# Mutating a nanobody against a CdiI immunity protein

The target is a CdiI immunity protein domain-containing protein from Gammaproteobacteria.

Target sequence: MTEMKLKYPESEVDFDVSPAYFIGGFDVYDREETLEVHLNTFDPNNEDEFKKIFEECFFNTRKIDALTVDHKVELVRVLKSALDKSDYDFNKILLDDHDECFYMPSEWNIVDPRCFFENIYSLINKRWK

Starting nanobody, numbered sequentially along its chain: QVQLVESGGGLVQPGRSLRLSCAASGYSTGKYYAAWYRQAPGKQRELVASITSDGTTKYADSVKGRFTISRDNGKNTVYLQMNSLKPEDTAVYYCNVDFGLYWGQGTQVTVSS

Predicted structure:
């Protein structure tokens, strides 16, 4: 029995994603004078401030608008699965990754990485309900 | 693919007005973030004005009250109305979308007597 695999929009690449998918919009690599300057004015630990920048940098983007309902269901499932694991290391996915050229905003100090992703989970469930 | 074409720059006397336009293709300026930046000789590029998806605008302190960002969704175009121009407004003005991901080629604004 052939199982259909979910692909990235307009692509043959499998949609194999992790909770890191949700923070790609905060990657300031090559956007230090624009995105980083902007994001550094927000406190990621403040729920109201974070909701504003998540709306701008995740929900209201071409990348997310290209997703189907099936993609959004899979994203919710992936984050829920990670949150259900008490030993999932959310701090590791927030670290700068020089090999992949991934950098979080320089002034951000995320106090509780698991709580940060719990807030994201709440936001996606409300927005994609 | 995203293309941005700025127009409306030129040489003007202090106190006059100019209106810059940024015509977009491959990107919906009515739906997503758009901004104007400028770069004067020997200086870093700086934000002049931005407009978010919900219509919220932001301005550099040096241009507040004089410049207005707007958009016409029917033309997929972002505007910068520049009133009461000063010599210090002299710069190349750039249209920018996706927080620095795509830039136009720029349009020169020169304010001189």
């Amino acid at each position: 029995m052939t199982e259909m695999k979910l692909k990235y929009p307009e692509s043959e690449v499998d949609f194999d994603v992790s909770p890191a998918y949700f923070i790609g919009g905060f990657d300031v690599y090559d956007r230090e004078e624009t995105l980083e300057v902007h994001l550094n004015t927000f406190d990621p630990n403040n729920e109201d401030e974070f909701k504003k920048i998540f709306e701008e940098c995740f929900f209201n983007t071409r990348k997310i608008d290209a997703l189907t309902v099936d993609h959004k269901v899979e994203l919710v499932r992936v984050l829920k699965s990670a949150l259900d694991k008490s030993d999932y290391d959310f701090n590791k996915i927030l670290l700068d990754d020089h090999d992949e050229c991934f950098y979080m905003p320089s002034e951000w100090n995320i106090v509780d990485p698991r709580c940060f992703f719990e807030n994201i989970y709440s936001l996606i469930n409300k927005r994609w309900k | 693919q995203v293309q941005l074409v700025e127009s409306g720059g030129g040489l003007v006397q202090p106190g006059r007005s100019l209106r810059l336009s940024c015509a977009a293709s491959g990107y919906s300026t009515g739906k997503y973030y758009a901004a104007w930046y400028r770069q004067a000789p020997g200086k870093q590029r700086e934000l002049v004005a931005s407009i978010t998806s919900d219509g919220t605008t932001k301005y550099a302190d040096s241009v507040k009250g004089r410049f207005t960002i707007s958009r016409d969704n029917g033309k997929n175009t972002v505007y910068l109305q520049m009133n009461s121009l000063k010599p210090e407004d002299t710069a190349v003005y750039y249209c920018n979308v996706d927080f620095g991901l795509y830039w136009g080629q720029g349009t020169q604004v020169t304010v001189s007597s």

All structures and binding effects described here are computed by a prediction model, not measured in a laboratory.

## Y32L, D98R and Y102W

The first candidate combines Y32L in CDR1 with D98R and Y102W in CDR3, and its predicted binding is much weaker than the starting design's. Originally, binder Y32 lies against target N60, T61, R62 and D65 and hydrogen bonds to D65, while binder D98 makes a backbone hydrogen bond with target R31. Binder Y102 only grazes target R62. The candidate cannot be placed reliably, so its contacts are unknown, and the start remains the working design.

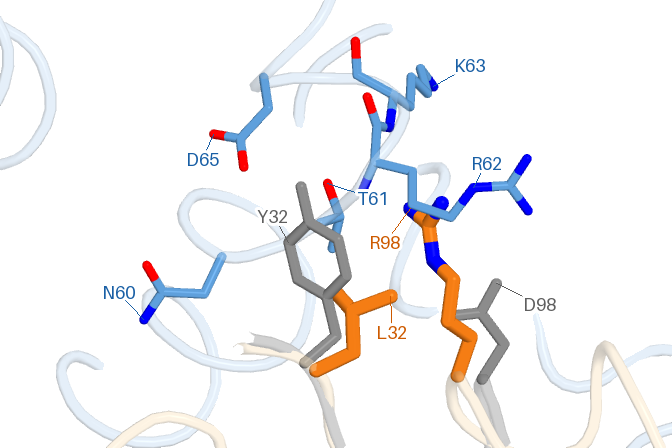
Y32L and D98R on the earlier pose near target N60, T61, R62, K63 and D65, with old side chains gray, new ones orange and target residues blue. The close-ups each come from a single predicted structure, whose polar contacts are dashed; the discussion ignores those that don't recur across predictions.

## G30S, T57P and L101E

With G30S, T57P and L101E, one in each CDR, predicted binding is weaker. Binder G30 and T57 have no lasting target contact, and L101 only brushes target R31. Proline might distort CDR2, but the new pose is uncertain and the contacts offer no explanation.

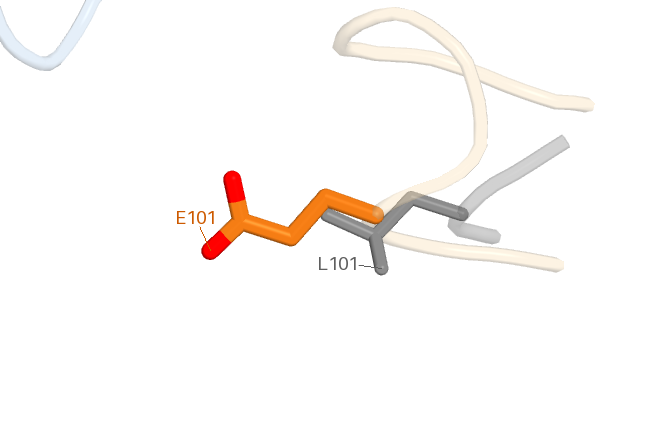
L101E, with no target residue near enough to draw.

## Y32K and G100K

Adding lysines through Y32K and G100K makes predicted binding far weaker, with no dependable pose. The binder gives up the ring that rests on target N60 to R62, and gains bulk at G100, which skims target R31 and T34. Positive charge near these target arginines may be unwelcome.

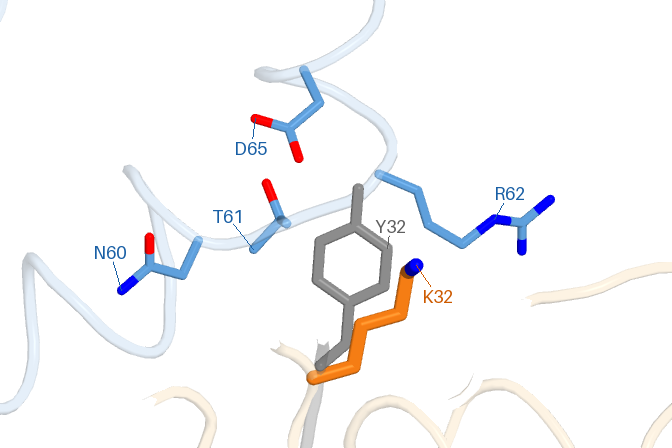
Y32K, overlaid on the earlier pose, with target N60, T61, R62 and D65.

## D98N

The single CDR3 mutation D98N gives much weaker predicted binding. Binder D98 has a backbone hydrogen bond with target R31, which asparagine could in principle keep, but the model finds no convincing placement. In this design, the negative charge may help orient the loop near target R31 and R62.

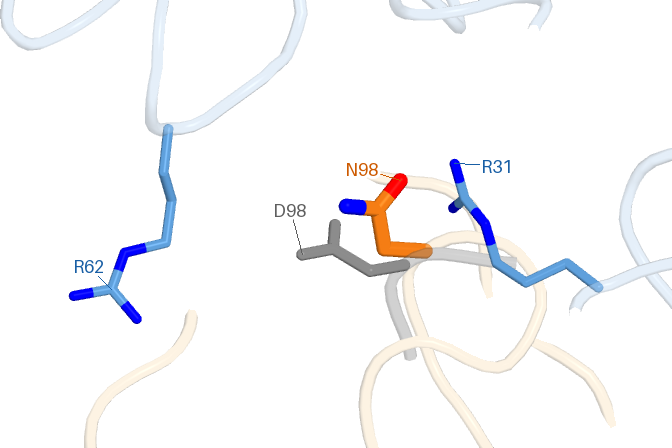
D98N beside target R31 and R62.

## G26S, K31G and N96G

Predicted binding weakens with G26S and K31G in CDR1 plus N96G in CDR3. Binder G26 and N96 scarcely reach the target, whereas K31 forms a salt bridge with target D65. Glycine cannot make that bridge, a plausible cause, though the grouped mutations and unresolved pose leave it open.

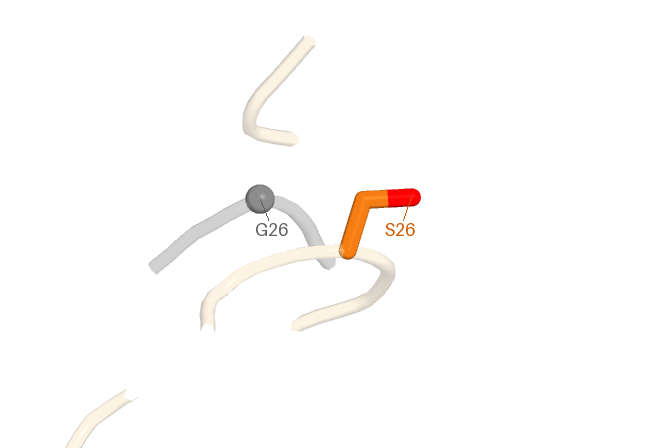
G26S, with no target residue within drawing distance.

## Y32R

Y32R alone leaves predicted binding much weaker and the pose in doubt. The binder's tyrosine touches both R62 and D65 on the target. Arginine could pair with the aspartate, but losing the ring and approaching another positive charge may cost more.

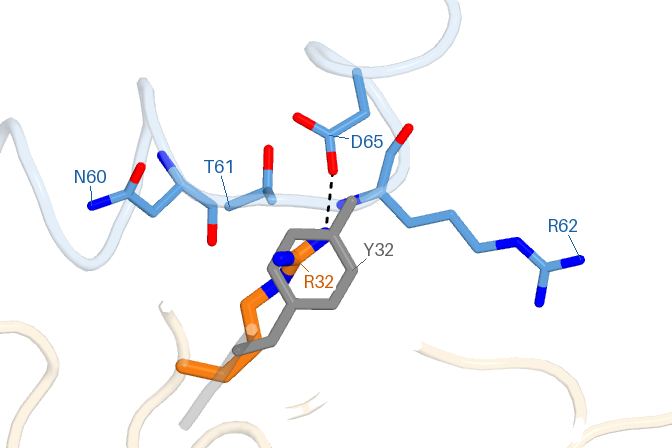
Y32R with target N60, T61, R62 and D65.

## Y32L

The candidate carrying only Y32L is predicted to bind more weakly, again without a settled pose. Leucine lacks tyrosine's flat ring and cannot offer a side-chain hydrogen bond to target D65. The loss is smaller than with arginine, which suggests that positive charge adds a penalty of its own.

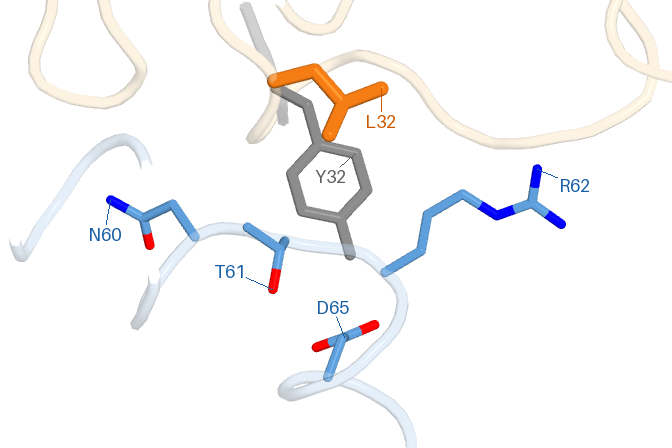
Y32L with target N60, T61, R62 and D65.

## Y33I and T52L

Pairing Y33I in CDR1 with T52L in CDR2 makes predicted binding much stronger, and this becomes the working design. Binder Y33 has no consistent contact, but I33 rests against target H38 and makes a backbone hydrogen bond with target E56. Binder L52 keeps threonine's contact with E56 and also reaches target F42, a natural partner for a nonpolar side chain. Neither mutation can be credited alone.

The surrounding interface shifts too. Binder K31 gains a backbone hydrogen bond with target N60, binder Y37 bonds to the backbone of target E33, and binder L47 meets target V37. Meanwhile, binder Y32 loses its packing with target T61 and R62 and its hydrogen bond to D65.

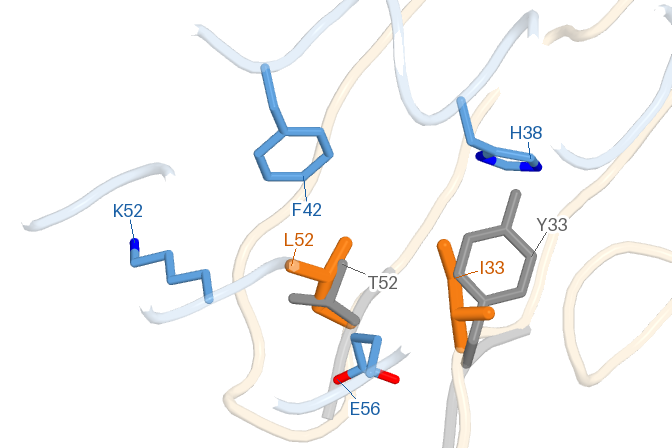
T52L and Y33I with target H38, F42, K52 and E56, the old binder overlaid on the new pose.

## L52R and D54S

Against this working design, L52R with D54S in CDR2 gives far weaker predicted binding and no trustworthy pose. Binder L52 sits against target F42 and E56, while D54 only grazes target K52 and E56. A charged arginine probably suits the phenylalanine less well, although D54S may contribute.

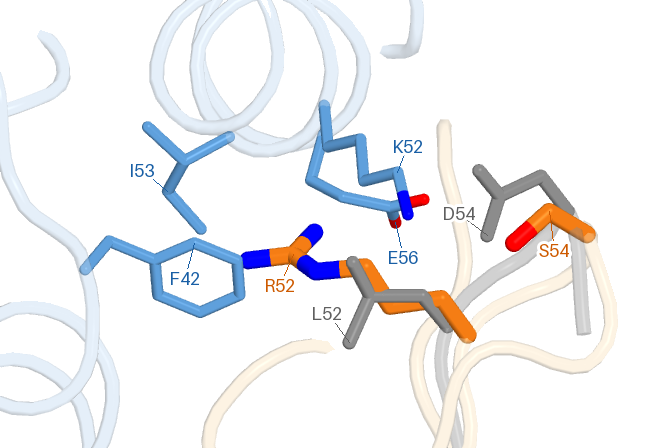
L52R and D54S on the earlier pose, with target F42, K52, I53 and E56.

## I33R and F99N

Predicted binding is much weaker with I33R in CDR1 and F99N in CDR3. Binder I33 contacts target H38, and binder F99 nestles among target L35, H38, I53, E56 and C57. The new contacts cannot be established, but polar replacements would be expected to cover this partly nonpolar surface poorly.

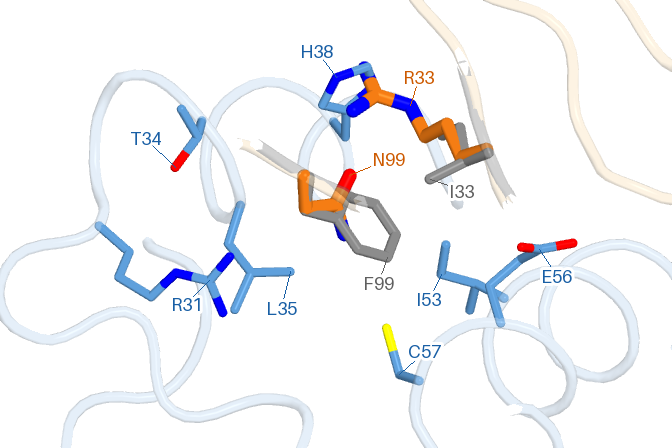
F99N and I33R on the earlier pose, with target residues including L35, H38, I53, E56 and C57.

## S50P, T56N and D98T

Together, S50P and T56N in CDR2 and D98T in CDR3 greatly weaken predicted binding, leaving the pose unresolved. Binder T56 hydrogen bonds to target K52, whereas binder S50 and D98 make only glancing contacts. Disturbing that bond or straining the backbone with proline could each be responsible.

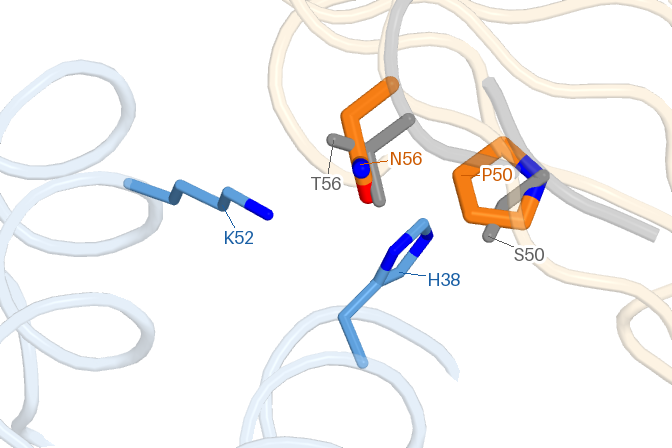
T56N and S50P near target H38 and K52.

## S53Q

S53Q in CDR2 yields much weaker predicted binding. The binder's serine hydrogen bonds to target E56 through both backbone and side chain. Glutamine keeps the backbone bond but otherwise bonds to target N60, so a short side chain that engages E56 appears to fit better.

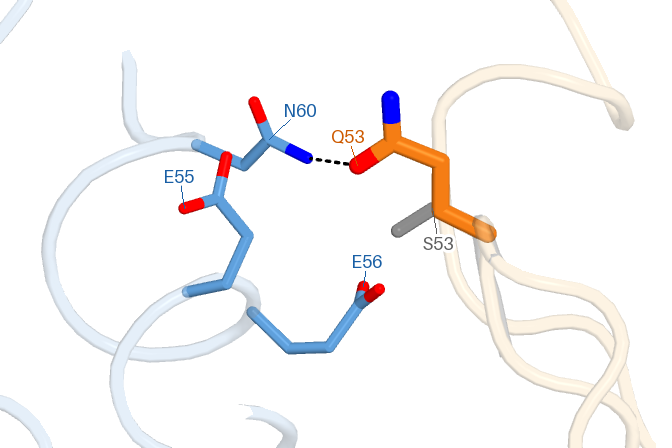
S53Q with target E55, E56 and N60.

## D98N alongside I33 and L52

D98N, now made alongside I33 and L52, gives stronger predicted binding and joins the working design. Both the old and new residues merely brush target R31, so contacts do not explain the gain. The same mutation is strongly unfavorable in the starting design, where D98 has a backbone bond with R31. A mutation's effect can reverse once the rest of the binder changes.

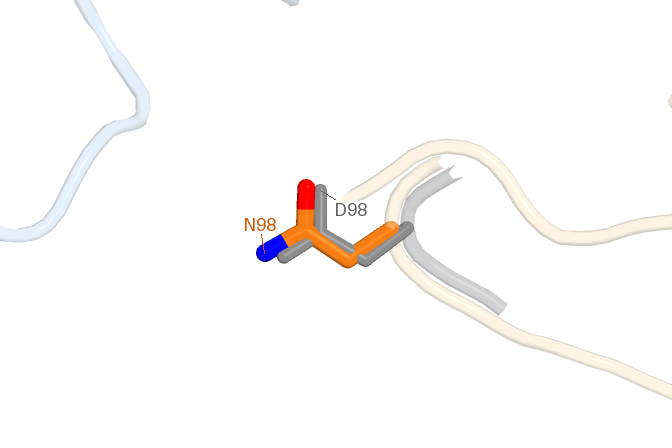
D98N, with no target residue close enough to show.

## K31H and Y32L

The CDR1 pair K31H and Y32L is predicted to bind much more weakly. Binder H31 retains the backbone hydrogen bond with target N60, but loses lysine's packing there and its salt bridge to target D65. Binder L32 also leaves N60 and only skims target E56. Histidine, shorter and mostly neutral, is probably a poor substitute for lysine, though its effect is not isolated.

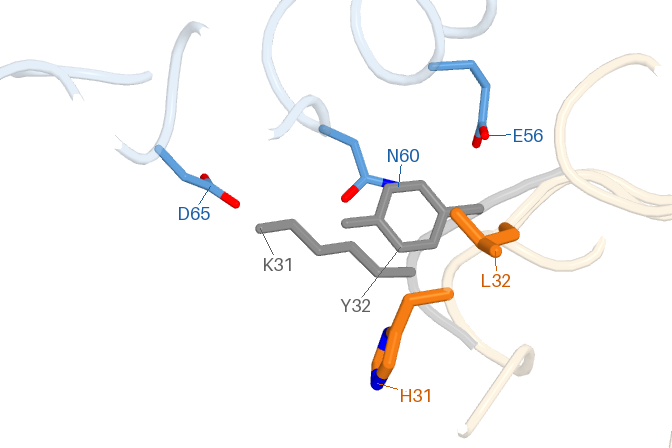
K31H and Y32L with target E56, N60 and D65.

## T56E

With T56E in CDR2, predicted binding becomes far weaker. The binder's threonine touches target K52 and hydrogen bonds to it. Glutamate stays in contact and forms a salt bridge instead, but binder L52 loses its own contact with that lysine. The new charge pair may not repay the lost packing and the cost of shedding water.

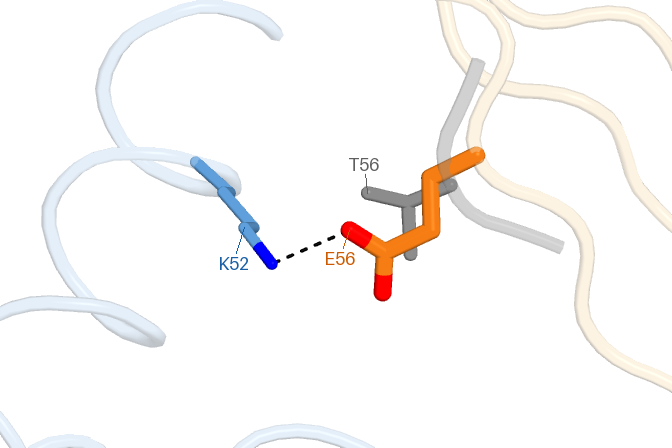
T56E beside target K52.

## T29I and T56E

Combining T29I in CDR1 with T56E also gives much weaker predicted binding than the working design. Binder position 29 has no persistent contact before or after. Binder E56 again bridges to target K52 while binder L52 loses it, and binder K58 loses its hydrogen bond to the backbone of target T41. Given its effect alone, T56E is the likely cause.

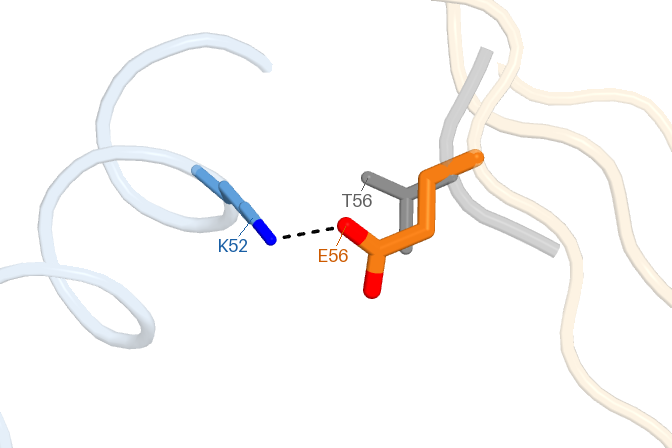
T56E in this candidate, with target K52.

## I33L, L52I and S53N

The mutations I33L, L52I and S53N make predicted binding much weaker, and no reliable pose emerges. In the working design, these binder positions all engage target E56, with I33 also against target H38 and L52 against target F42 and K52. Since the mutations largely preserve polarity, side-chain shape or size probably matters somewhere in this cluster.

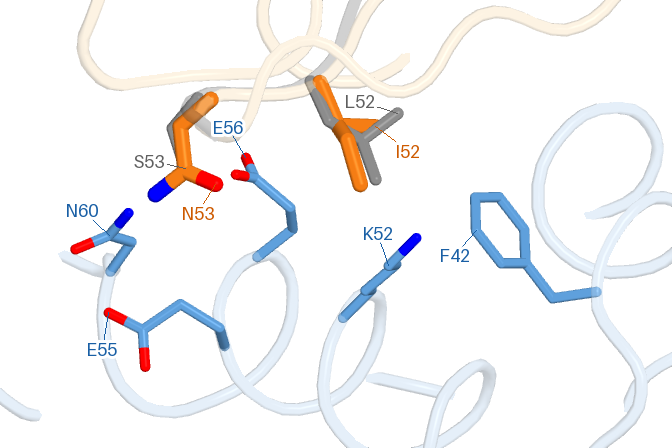
L52I and S53N with target F42, K52, E55, E56 and N60.

## T29I, G30S and L101E

Predicted binding is stronger with T29I and G30S in CDR1 and L101E in CDR3, and all are kept. Binder L101 has no stable contact, but E101 forms a salt bridge with target R62. Binder positions 29 and 30 stay off the interface, and Y32 loses its packing against target N60. The bridge is the likeliest source of the gain, though it is not tested alone. The earlier loss with G30S and L101E may reflect T57P or the different starting interface.

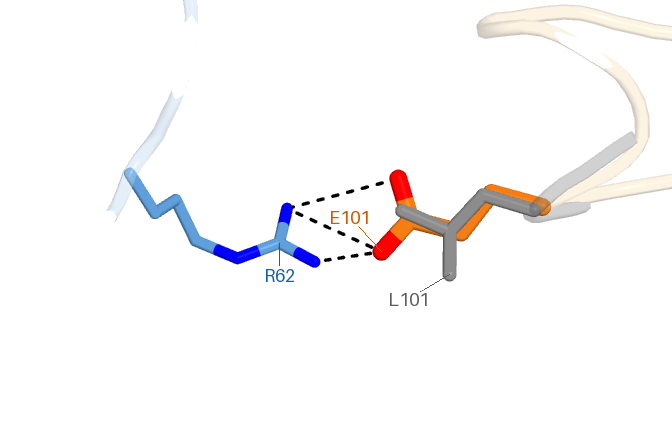
L101E beside target R62.

## The final design

The best design carries T29I, G30S, Y33I, T52L, D98N and L101E. Its predicted binding is much stronger than the starting nanobody's, and its interface is modelled with confidence.

Final sequence: QVQLVESGGGLVQPGRSLRLSCAASGYSISKYIAAWYRQAPGKQRELVASILSDGTTKYADSVKGRFTISRDNGKNTVYLQMNSLKPEDTAVYYCNVNFGEYWGQGTQVTVSS

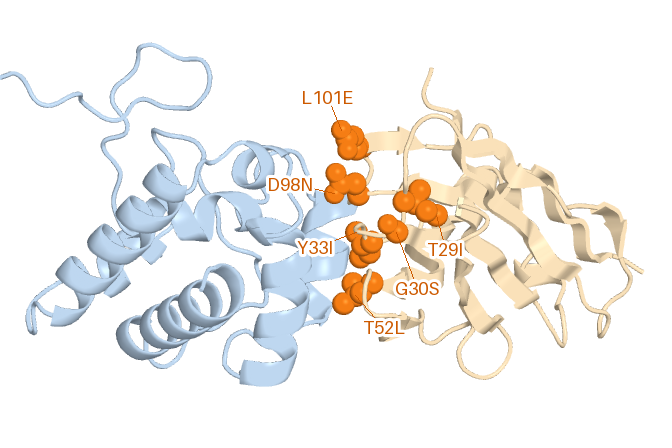
The final complex, with the target pale blue, the binder pale orange and side chains that differ from the start as orange spheres.

## What this target wants from a binder

The predictions favor nonpolar side chains against the target's helices: binder I33 on target H38, binder L52 on target F42, K52 and E56, and aromatic binder F99 among target L35, H38, E56 and C57. Framework residues Y37, R45, L47 and W103, never varied here, extend the interface over target E33, T34, V37 and H38.

Around this center, the predictions favor small hydroxyl side chains, with binder S53 bonding to target E56 and binder T56 to target K52, while binder K58 holds target T41 and F42. They also favor a positive charge at binder 31 for target D65 and, probably, a negative one at binder 101 for target R62. Neutral N98 is preferred in the binder with I33 and L52, but not in the starting design.

The predictions argue against replacing binder Y32 with leucine or a positive residue, lengthening S53, or putting glutamate at binder 56 despite its salt bridge. Less directly, the combined mutations warn against prolines in CDR2, polar residues at binder 33, 52 and 99, and even modest reshaping of the cluster around target E56.